Client: A leucine near the end of the target chain sits cupped by my binder's first and third helices. The target is dynactin subunit 5 from Metschnikowiaceae, and the design is a 63-residue minibinder.

Target sequence: MDDWIETGTGNRISRLAAIKGAHRISILENSTICENCTLNGDVTTASPNQPSIVLGKYTYLAANCLLDPPRAKLLPEFAVFADIKVGNYTTIGASSVVRLIQVGNRVLVGSKCILGELSVINDCCIIEDCTVVPPKSVIPPYSKVSGIPGEDYNVEQISASYRKVLEADSRIRHVLE

Starting binder: FHGLTPSMARKAEKIVPILSELSDDQLRLRRRLYQSRKIPPEIKMIKLAAVQYVLEEFARARQ

Structure prediction before any mutation:
């Protein structure tokens, strides 16, 4: 039985989510964090007075997601991590691992995806279930990404008509789910 | 809404206004997206029923 925290800005956060460093995590309105998600916000970043994880409006983190800021600096004095920014109307499917620095607006990420360290996914993309996005890769806007590097990894362009379709998908998800 | 319980039908009605903002072509892309992804059967039935309803309304409006 899931209990929810509902904020004054319409956010729904499962009490079963593990939110580490809540003061470092910013969530805009009407966003959802489902059960057993882990948000590792308690990391040292280059801008310690800014959030380490930012979720836009109408974001949806499905069950068992991991948001794990990537290490940005390899020098020996201390580890410095990059922020994770999740855009508006973006969904992260169940059991996906997020180590990217930015996923844009109106992106639909499927289940069981691995979003590699320091990667960027631009606006209006569809990431198919079970996809691995390579570290440091930059996915152009209006892309559909599928598969696993070294096996069947593929990036193809999708229609600009998907902008409204993906936004509607997010709004509908927040009505039904 | 055919095949839906009253509770499911109420949910389908709630999303009809959002779906009505889309064009015929966008609704067909939306339908394909629902059919091609793994989603819970009840949610899938609700989404597909609502899309079909809006497409039929558009068709009637052209008569």
């Amino acid at each position: 039985m899931d209990d929810w925290i509902e904020t004054g800005t319409g956010n729904r956060i499962s009490r079963l989510a593990a939110i580490k460093g809540a003061h470092r995590i910013s969530i805009l309105e009407n966003s959802t964090i489902c059960e057993n998600c882990t948000l590792n916000g308690d990391v040292t970043t280059a801008s310690p007075n800014q959030p380490s994880i930012v979720l836009g409006k109408y974001t949806y983190l499905a069950a068992n997601c991991l948001l794990d800021p990537p290490r940005a600096k390899l020098l020996p004095e201390f580890a410095v991590f990059a922020d994770i920014k999740v855009g508006n109307y973006t969904t992260i499917g169940a059991s996906s691992v997020v180590r990217l620095i930015q996923v844009g607006n109106r992106v639909l990420v499927g289940s069981k995806c691995i979003l590699g360290e320091l990667s960027v996914i631009n606006d209006c993309c569809i990431i198919e279930d079970c996809t691995v996005v390579p570290p440091k890769s930059v996915i152009p806007p209006y892309s559909k990404v599928s598969g696993i590097p070294g096996e069947d990894y593929n990036v193809e362009q999708i229609s600009a008509s998907y902008r409204k379709v993906l936004e509607a998908d997010s709004r509908i998800r927040h009505v039904l789910e | 809404f055919h095949g839906l319980t009253p509770s499911m039908a109420r949910k389908a009605e709630k999303i009809v206004p959002i779906l009505s903002e889309l064009s015929d072509d966008q609704l067909r892309l939306r339908r394909r997206l629902y059919q091609s992804r793994k989603i819970p059967p009840e949610i899938k039935m609700i989404k597909l029923a609502a899309v079909q309803y809006v497409l039929e309304e558009f068709a009637r409006a052209r008569q």

Consultant: That is Leu176, on a target helix that also presents nonpolar Val165, Ala168, Ile172 and Val175 among charged neighbours. Here, residues numbered above 100 are the target's, and the rest are the binder's. All structures and outcomes are computed, so each verdict on binding is a prediction from a modelled interface, not a measurement.

Client: With the starting design as the baseline, what do Ile18 to Val and Leu33 to Pro do?

Consultant: The modelled interaction gets weaker. In helix 1, Val18 keeps isoleucine's contacts with Ala168, Arg171 and Ile172. In helix 2, Pro33 gives up Leu108, and nearby Arg37 loses its salt bridges to Glu128 and Asp129. Proline may distort the helix and shift the following loop.

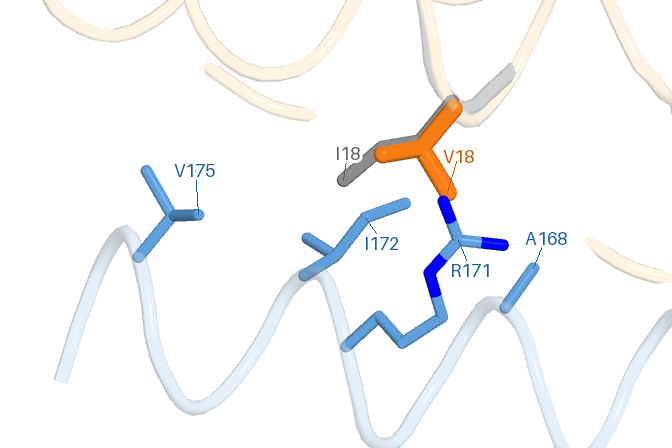
Ile18 to Val beside Ala168, Arg171, Ile172 and Val175, with the old side chain gray, the new one orange and target residues blue. Each close-up shows one of several predicted models, with close polar atoms joined by dashes; the discussion ignores those that don't recur across predictions.

Client: What about Lys11 to Trp with Lys14 to Val?

Consultant: That is a predicted loss. Trp11 keeps Leu176 and adds Val175, but Val14 only grazes Val175, where lysine rested. Valine may be too short, and it is a poorer helix former.

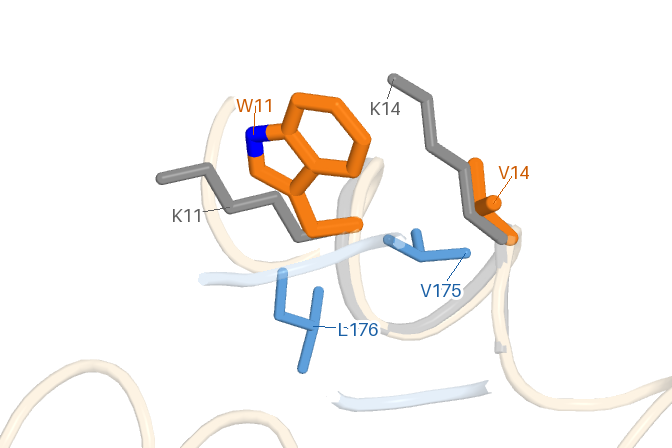
Lys11 to Trp and Lys14 to Val, near Val175 and Leu176.

Client: And Arg37 to Tyr with Ile43 to Asp?

Consultant: The predicted loss is large. Tyr37 still meets Leu108 but lacks arginine's salt bridges and its hydrogen bond to the Ile127 backbone. In helix 3, Asp43 loses Leu176, as does Ile46. Removing a charge from acidic partners and adding one beside a leucine could both cost.

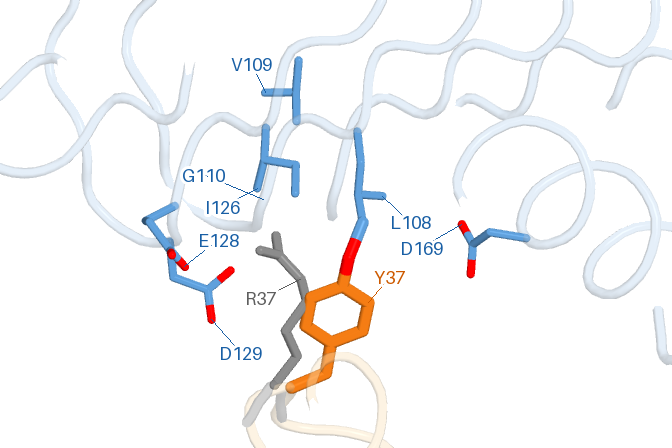
Arg37 to Tyr, with target residues including Leu108, Glu128 and Asp129.

Client: How does the round with Lys14 to His and Ile18 to His go?

Consultant: The modelled interaction gets much weaker. His14 still touches Val175, while His18 keeps Ile172 but loses Ala168 and Arg171. A polar ring probably fits that patch less well than isoleucine.

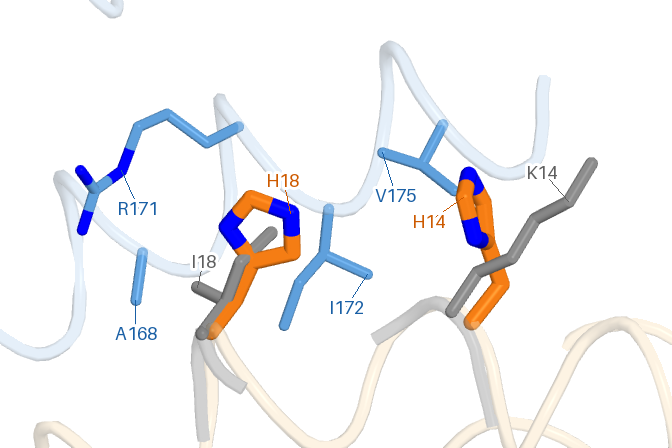
Lys14 to His and Ile18 to His, facing Ala168, Arg171, Ile172 and Val175.

Client: What comes of Glu21 to Trp and Ile43 to Ser?

Consultant: They are predicted to impair binding. Trp21 trades the Arg171 salt bridge for packing against Lys164 and Glu167. Small, polar Ser43 leaves Leu176 and just brushes Glu177, so lost nonpolar contact may contribute.

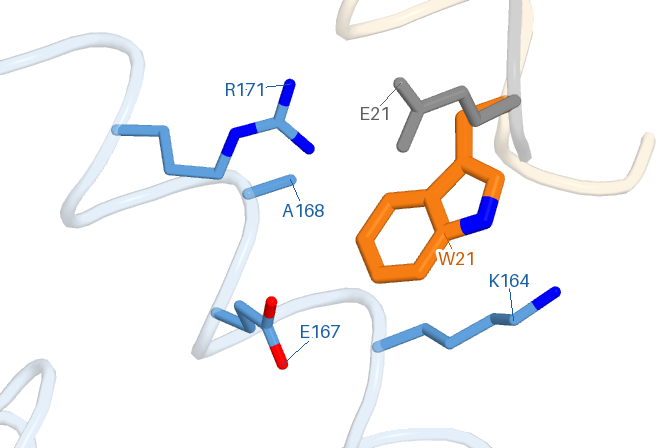
Glu21 to Trp among Lys164, Glu167, Ala168 and Arg171.

Client: Ile18 to Tyr, together with Lys47 to Met?

Consultant: That design is less likely to bind, by the model. Tyr18 exchanges Ala168 for Val175, and Glu21 loses its bridge to Arg171. In helix 3, Met47 keeps Leu176 and removes a positive charge near Arg173, but cannot pair with Glu177 as lysine does.

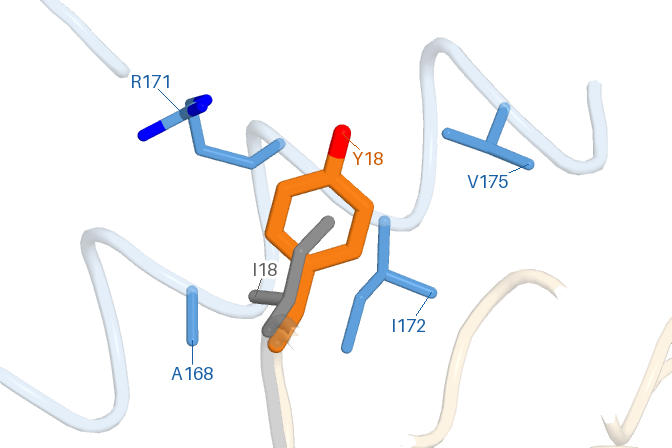
Ile18 to Tyr beside Ala168, Arg171, Ile172 and Val175.

Client: What happens with Ile15 to Lys and Leu29 to Glu?

Consultant: They are predicted to be very damaging, and the binder has no reliable placement. In the baseline, Ile15 nestles against Ile172, Val175 and Leu176, and Leu29 against Tyr162. Burying charges there would plausibly be costly.

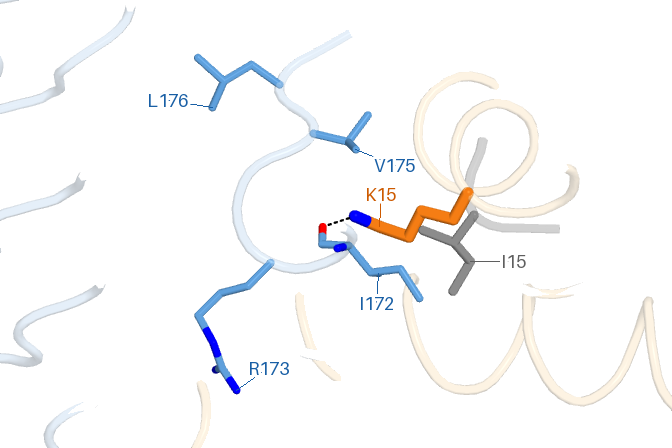
Ile15 to Lys, with Ile172, Arg173, Val175 and Leu176.

Client: And Ile15 to Phe with Lys47 to Tyr?

Consultant: A large predicted loss follows. Phe15 touches the same residues as isoleucine. Tyr47 leaves Leu176 and Glu177 for Ile172, and Ile46 also loses Leu176. The rings may crowd this end of the target helix.

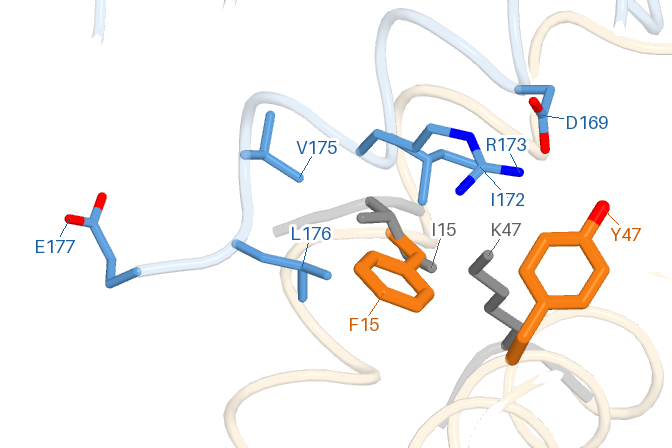
Ile15 to Phe and Lys47 to Tyr, around Ile172, Val175, Leu176 and Glu177.

Client: How do Gln26 to Asp and Lys47 to Leu fare?

Consultant: The modelled interaction weakens. In helix 2, the shorter Asp26 keeps Val165 but loses Lys164 and the hydrogen bond to the Ser161 backbone. Leu47 holds Leu176 without the Glu177 bridge, and Leu33 and Arg37 slip off Leu108.

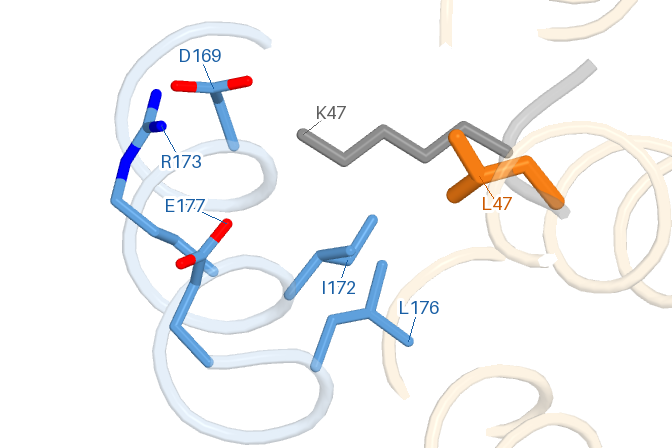
Lys47 to Leu near Arg173, Leu176 and Glu177.

Client: What about Leu22 to Lys and Arg30 to Lys?

Consultant: They are predicted to impair binding severely. Loop residue 22 gives up packing against Lys164 and Ala168 and sets a positive charge near Arg171, which probably repels it. Lys30 gains Ile172 and a hydrogen bond to the Val165 backbone, but loses arginine's bridge to Asp169.

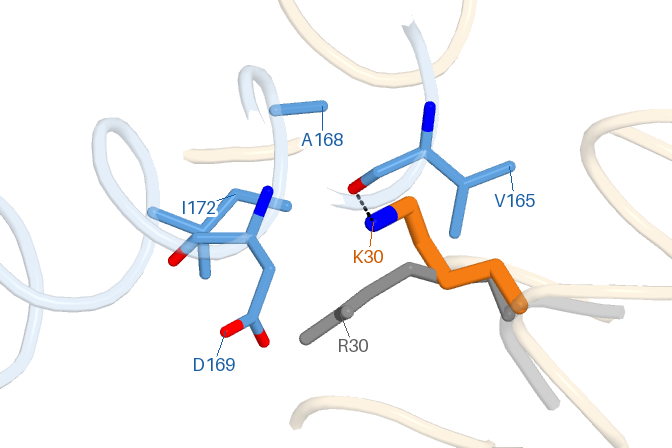
Arg30 to Lys beside Val165, Ala168, Asp169 and Ile172.

Client: And the round with Ile15 to Pro and Leu33 to Arg?

Consultant: Binding becomes far less likely by the model, which settles on no trustworthy arrangement. Proline may disrupt helix 1 where Ile15 meets the nonpolar patch, while arginine brings a charge to where Leu33 meets Leu108.

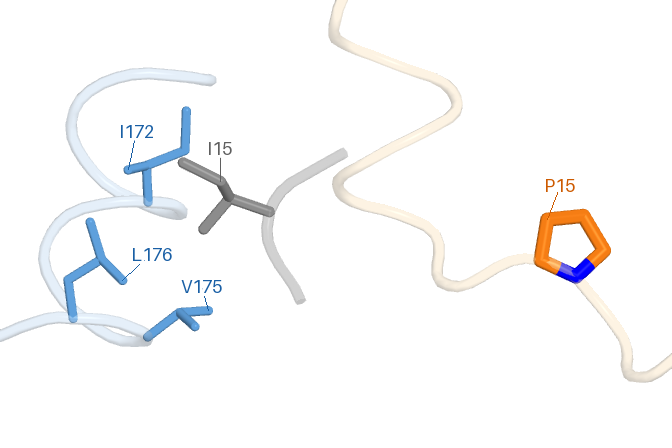
Ile15 to Pro, overlaid on the baseline's pose, with Ile172, Val175 and Leu176.

Client: Ile15 to Tyr, paired with Lys38 to His?

Consultant: The modelled interaction is much weaker. Tyr15 keeps isoleucine's partners and adds a hydrogen bond to the Leu176 backbone. In the loop, His38 rests against Asp129, which lysine hardly reaches. Gln26 loses Lys164, but the contacts don't explain so large a drop.

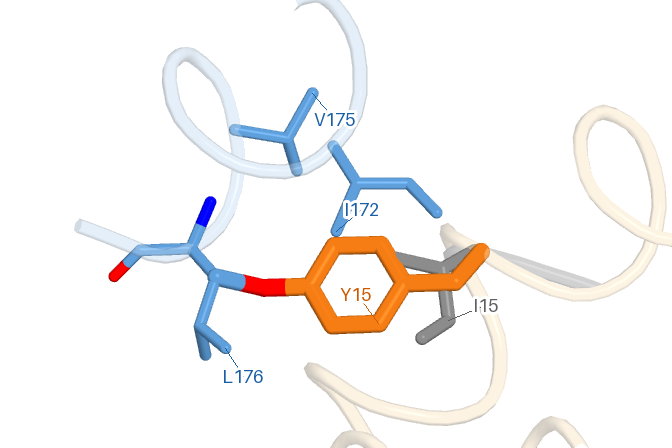
Ile15 to Tyr against Ile172, Val175 and Leu176.

Client: What do Leu22 to Phe and Lys47 to Thr give?

Consultant: A large predicted loss, with the complex too uncertain to read new contacts. Phenylalanine may be too bulky for leucine's place by Lys164 and Ala168, and threonine cannot form the Glu177 salt bridge.

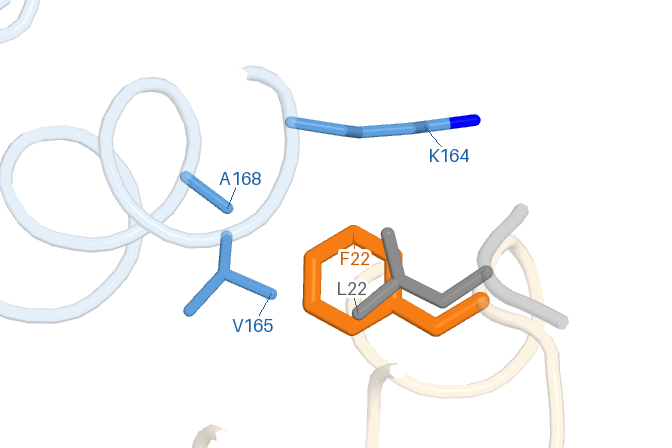
Leu22 to Phe, with Lys164, Val165 and Ala168.

Client: How about Glu21 to Lys and Gln26 to His?

Consultant: That pair is predicted to be highly damaging, and no dependable pose emerges. Lys21 would face Arg171 with a like charge, and histidine may not reproduce glutamine's fit at Ser161, Lys164 and Val165.

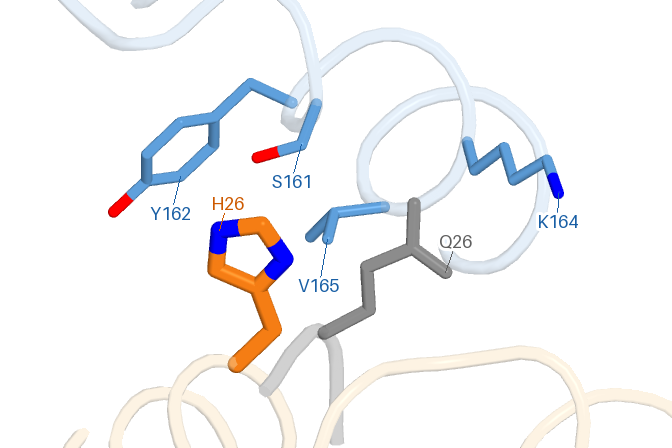
Gln26 to His, with Ser161, Tyr162, Lys164 and Val165.

Client: And Lys14 to Met with Tyr34 to Glu?

Consultant: The design is much less likely to bind, by the model, and its position is unresolved. In the baseline, Lys14 lies against Val175, and Tyr34 in helix 2 skims Asp169 and Ile172. Asp169 might repel Glu34, though neither mutation is seen alone.

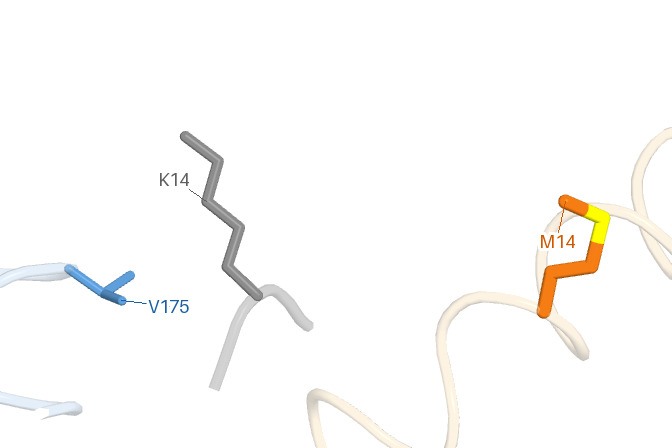
Lys14 to Met, overlaid on the baseline's pose, beside Val175.

Client: What comes of Gln26 to Glu and Ile43 to Leu?

Consultant: They bring a predicted gain, and both enter the baseline. Glu26 loses the Ser161 hydrogen bond but keeps its packing against Lys164 and Val165 and forms a salt bridge with Lys164. Its extra length over aspartate may matter. Leu43 keeps Leu176 and adds Glu177, while Leu29 gains Ser161 and Ile46 loses Leu176. Either mutation could be responsible.

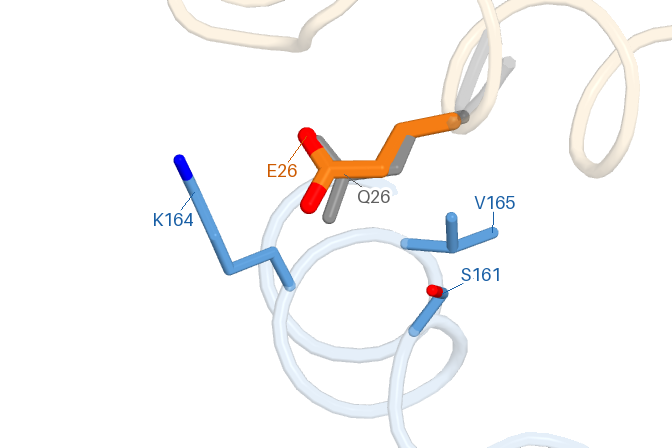
Gln26 to Glu beside Ser161, Lys164 and Val165.

Client: On that baseline, what about Arg30 to Ile and Leu33 to Met?

Consultant: The modelled interaction gets stronger, so both are carried forward. Ile30 still lies against Val165 and Asp169, without arginine's backbone hydrogen bond to the former or salt bridge to the latter. Flexible Met33 keeps Leu108 and also reaches Val165 and Asp169. Tyr34 now hydrogen-bonds to Asp169, and Ile46 regains Leu176. Broader packing and a new partner for Asp169 may outweigh the lost bridge.

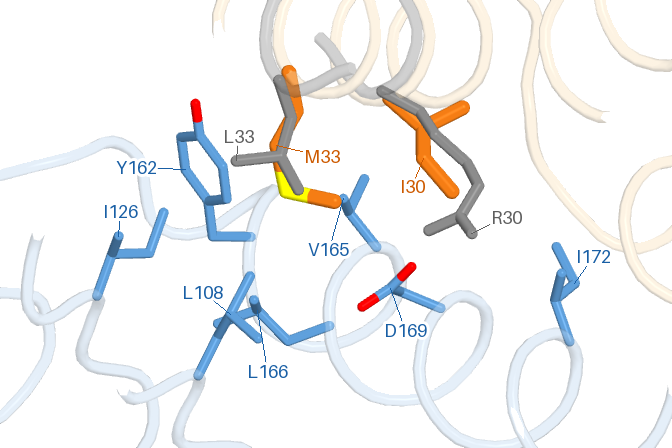
Arg30 to Ile and Leu33 to Met, with target residues including Leu108, Val165 and Asp169.

Client: And Glu21 to Met with Leu29 to Tyr?

Consultant: They are predicted to be tolerated, with essentially no change, so the baseline stays. Met21 loses the Arg171 bridge and finds no lasting partner. Tyr29 keeps Ser161 and Tyr162 and swaps Val165 for Ser159. The bridge may be dispensable, or the mutations may offset each other.

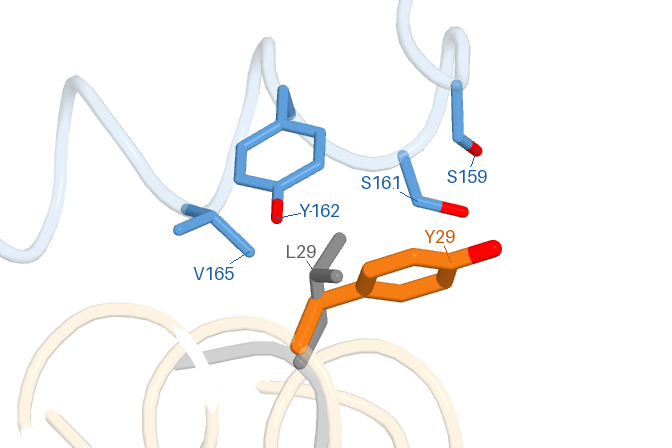
Leu29 to Tyr among Ser159, Ser161, Tyr162 and Val165.

Client: Which design comes out best overall?

Consultant: The one carrying Gln26 to Glu, Arg30 to Ile, Leu33 to Met and Ile43 to Leu, a large predicted gain over the start, with a confidently modelled interface.

Final binder: FHGLTPSMARKAEKIVPILSELSDDELRLIRRMYQSRKIPPELKMIKLAAVQYVLEEFARARQ

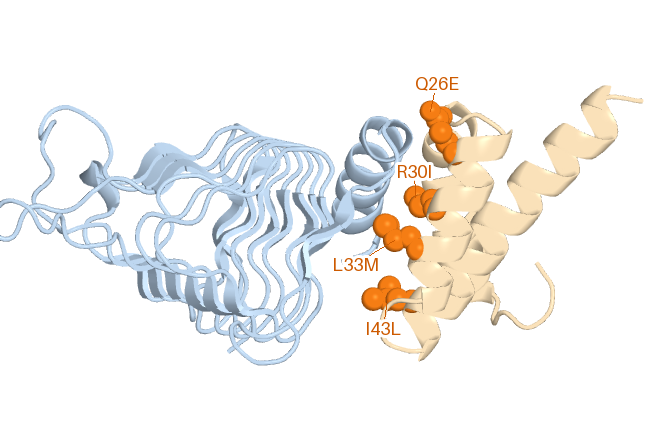
The final complex, with the target pale blue, the binder pale orange and side chains that differ from the start as orange spheres.

Client: So what does this target want from a binder?

Consultant: The predictions favor aliphatic side chains along the target helix. Ile15, Ile18 and Leu19 gather around Ile172, while Ile15, Leu43 and Ile46 surround Leu176. Leu22 covers Ala168, and Leu29, Ile30 and Met33 meet Val165, with methionine also reaching Leu108.

Around that core, they favor complementary polar groups: Arg37 for Glu128 and Asp129, Lys47 for Glu177, and Tyr34 for Asp169. Glu26 lies against Lys164, although their salt bridge is absent from the final model, and the pairing of Glu21 with Arg171 may be optional.

Because the mutations come in pairs, rules for single positions are inferences. With that caution, the predictions favor avoiding proline in the contacting helices, rings at 15, 18 and 22, charges at 15, 22 and 43, and replacements that remove the positive charge at 37 or 47.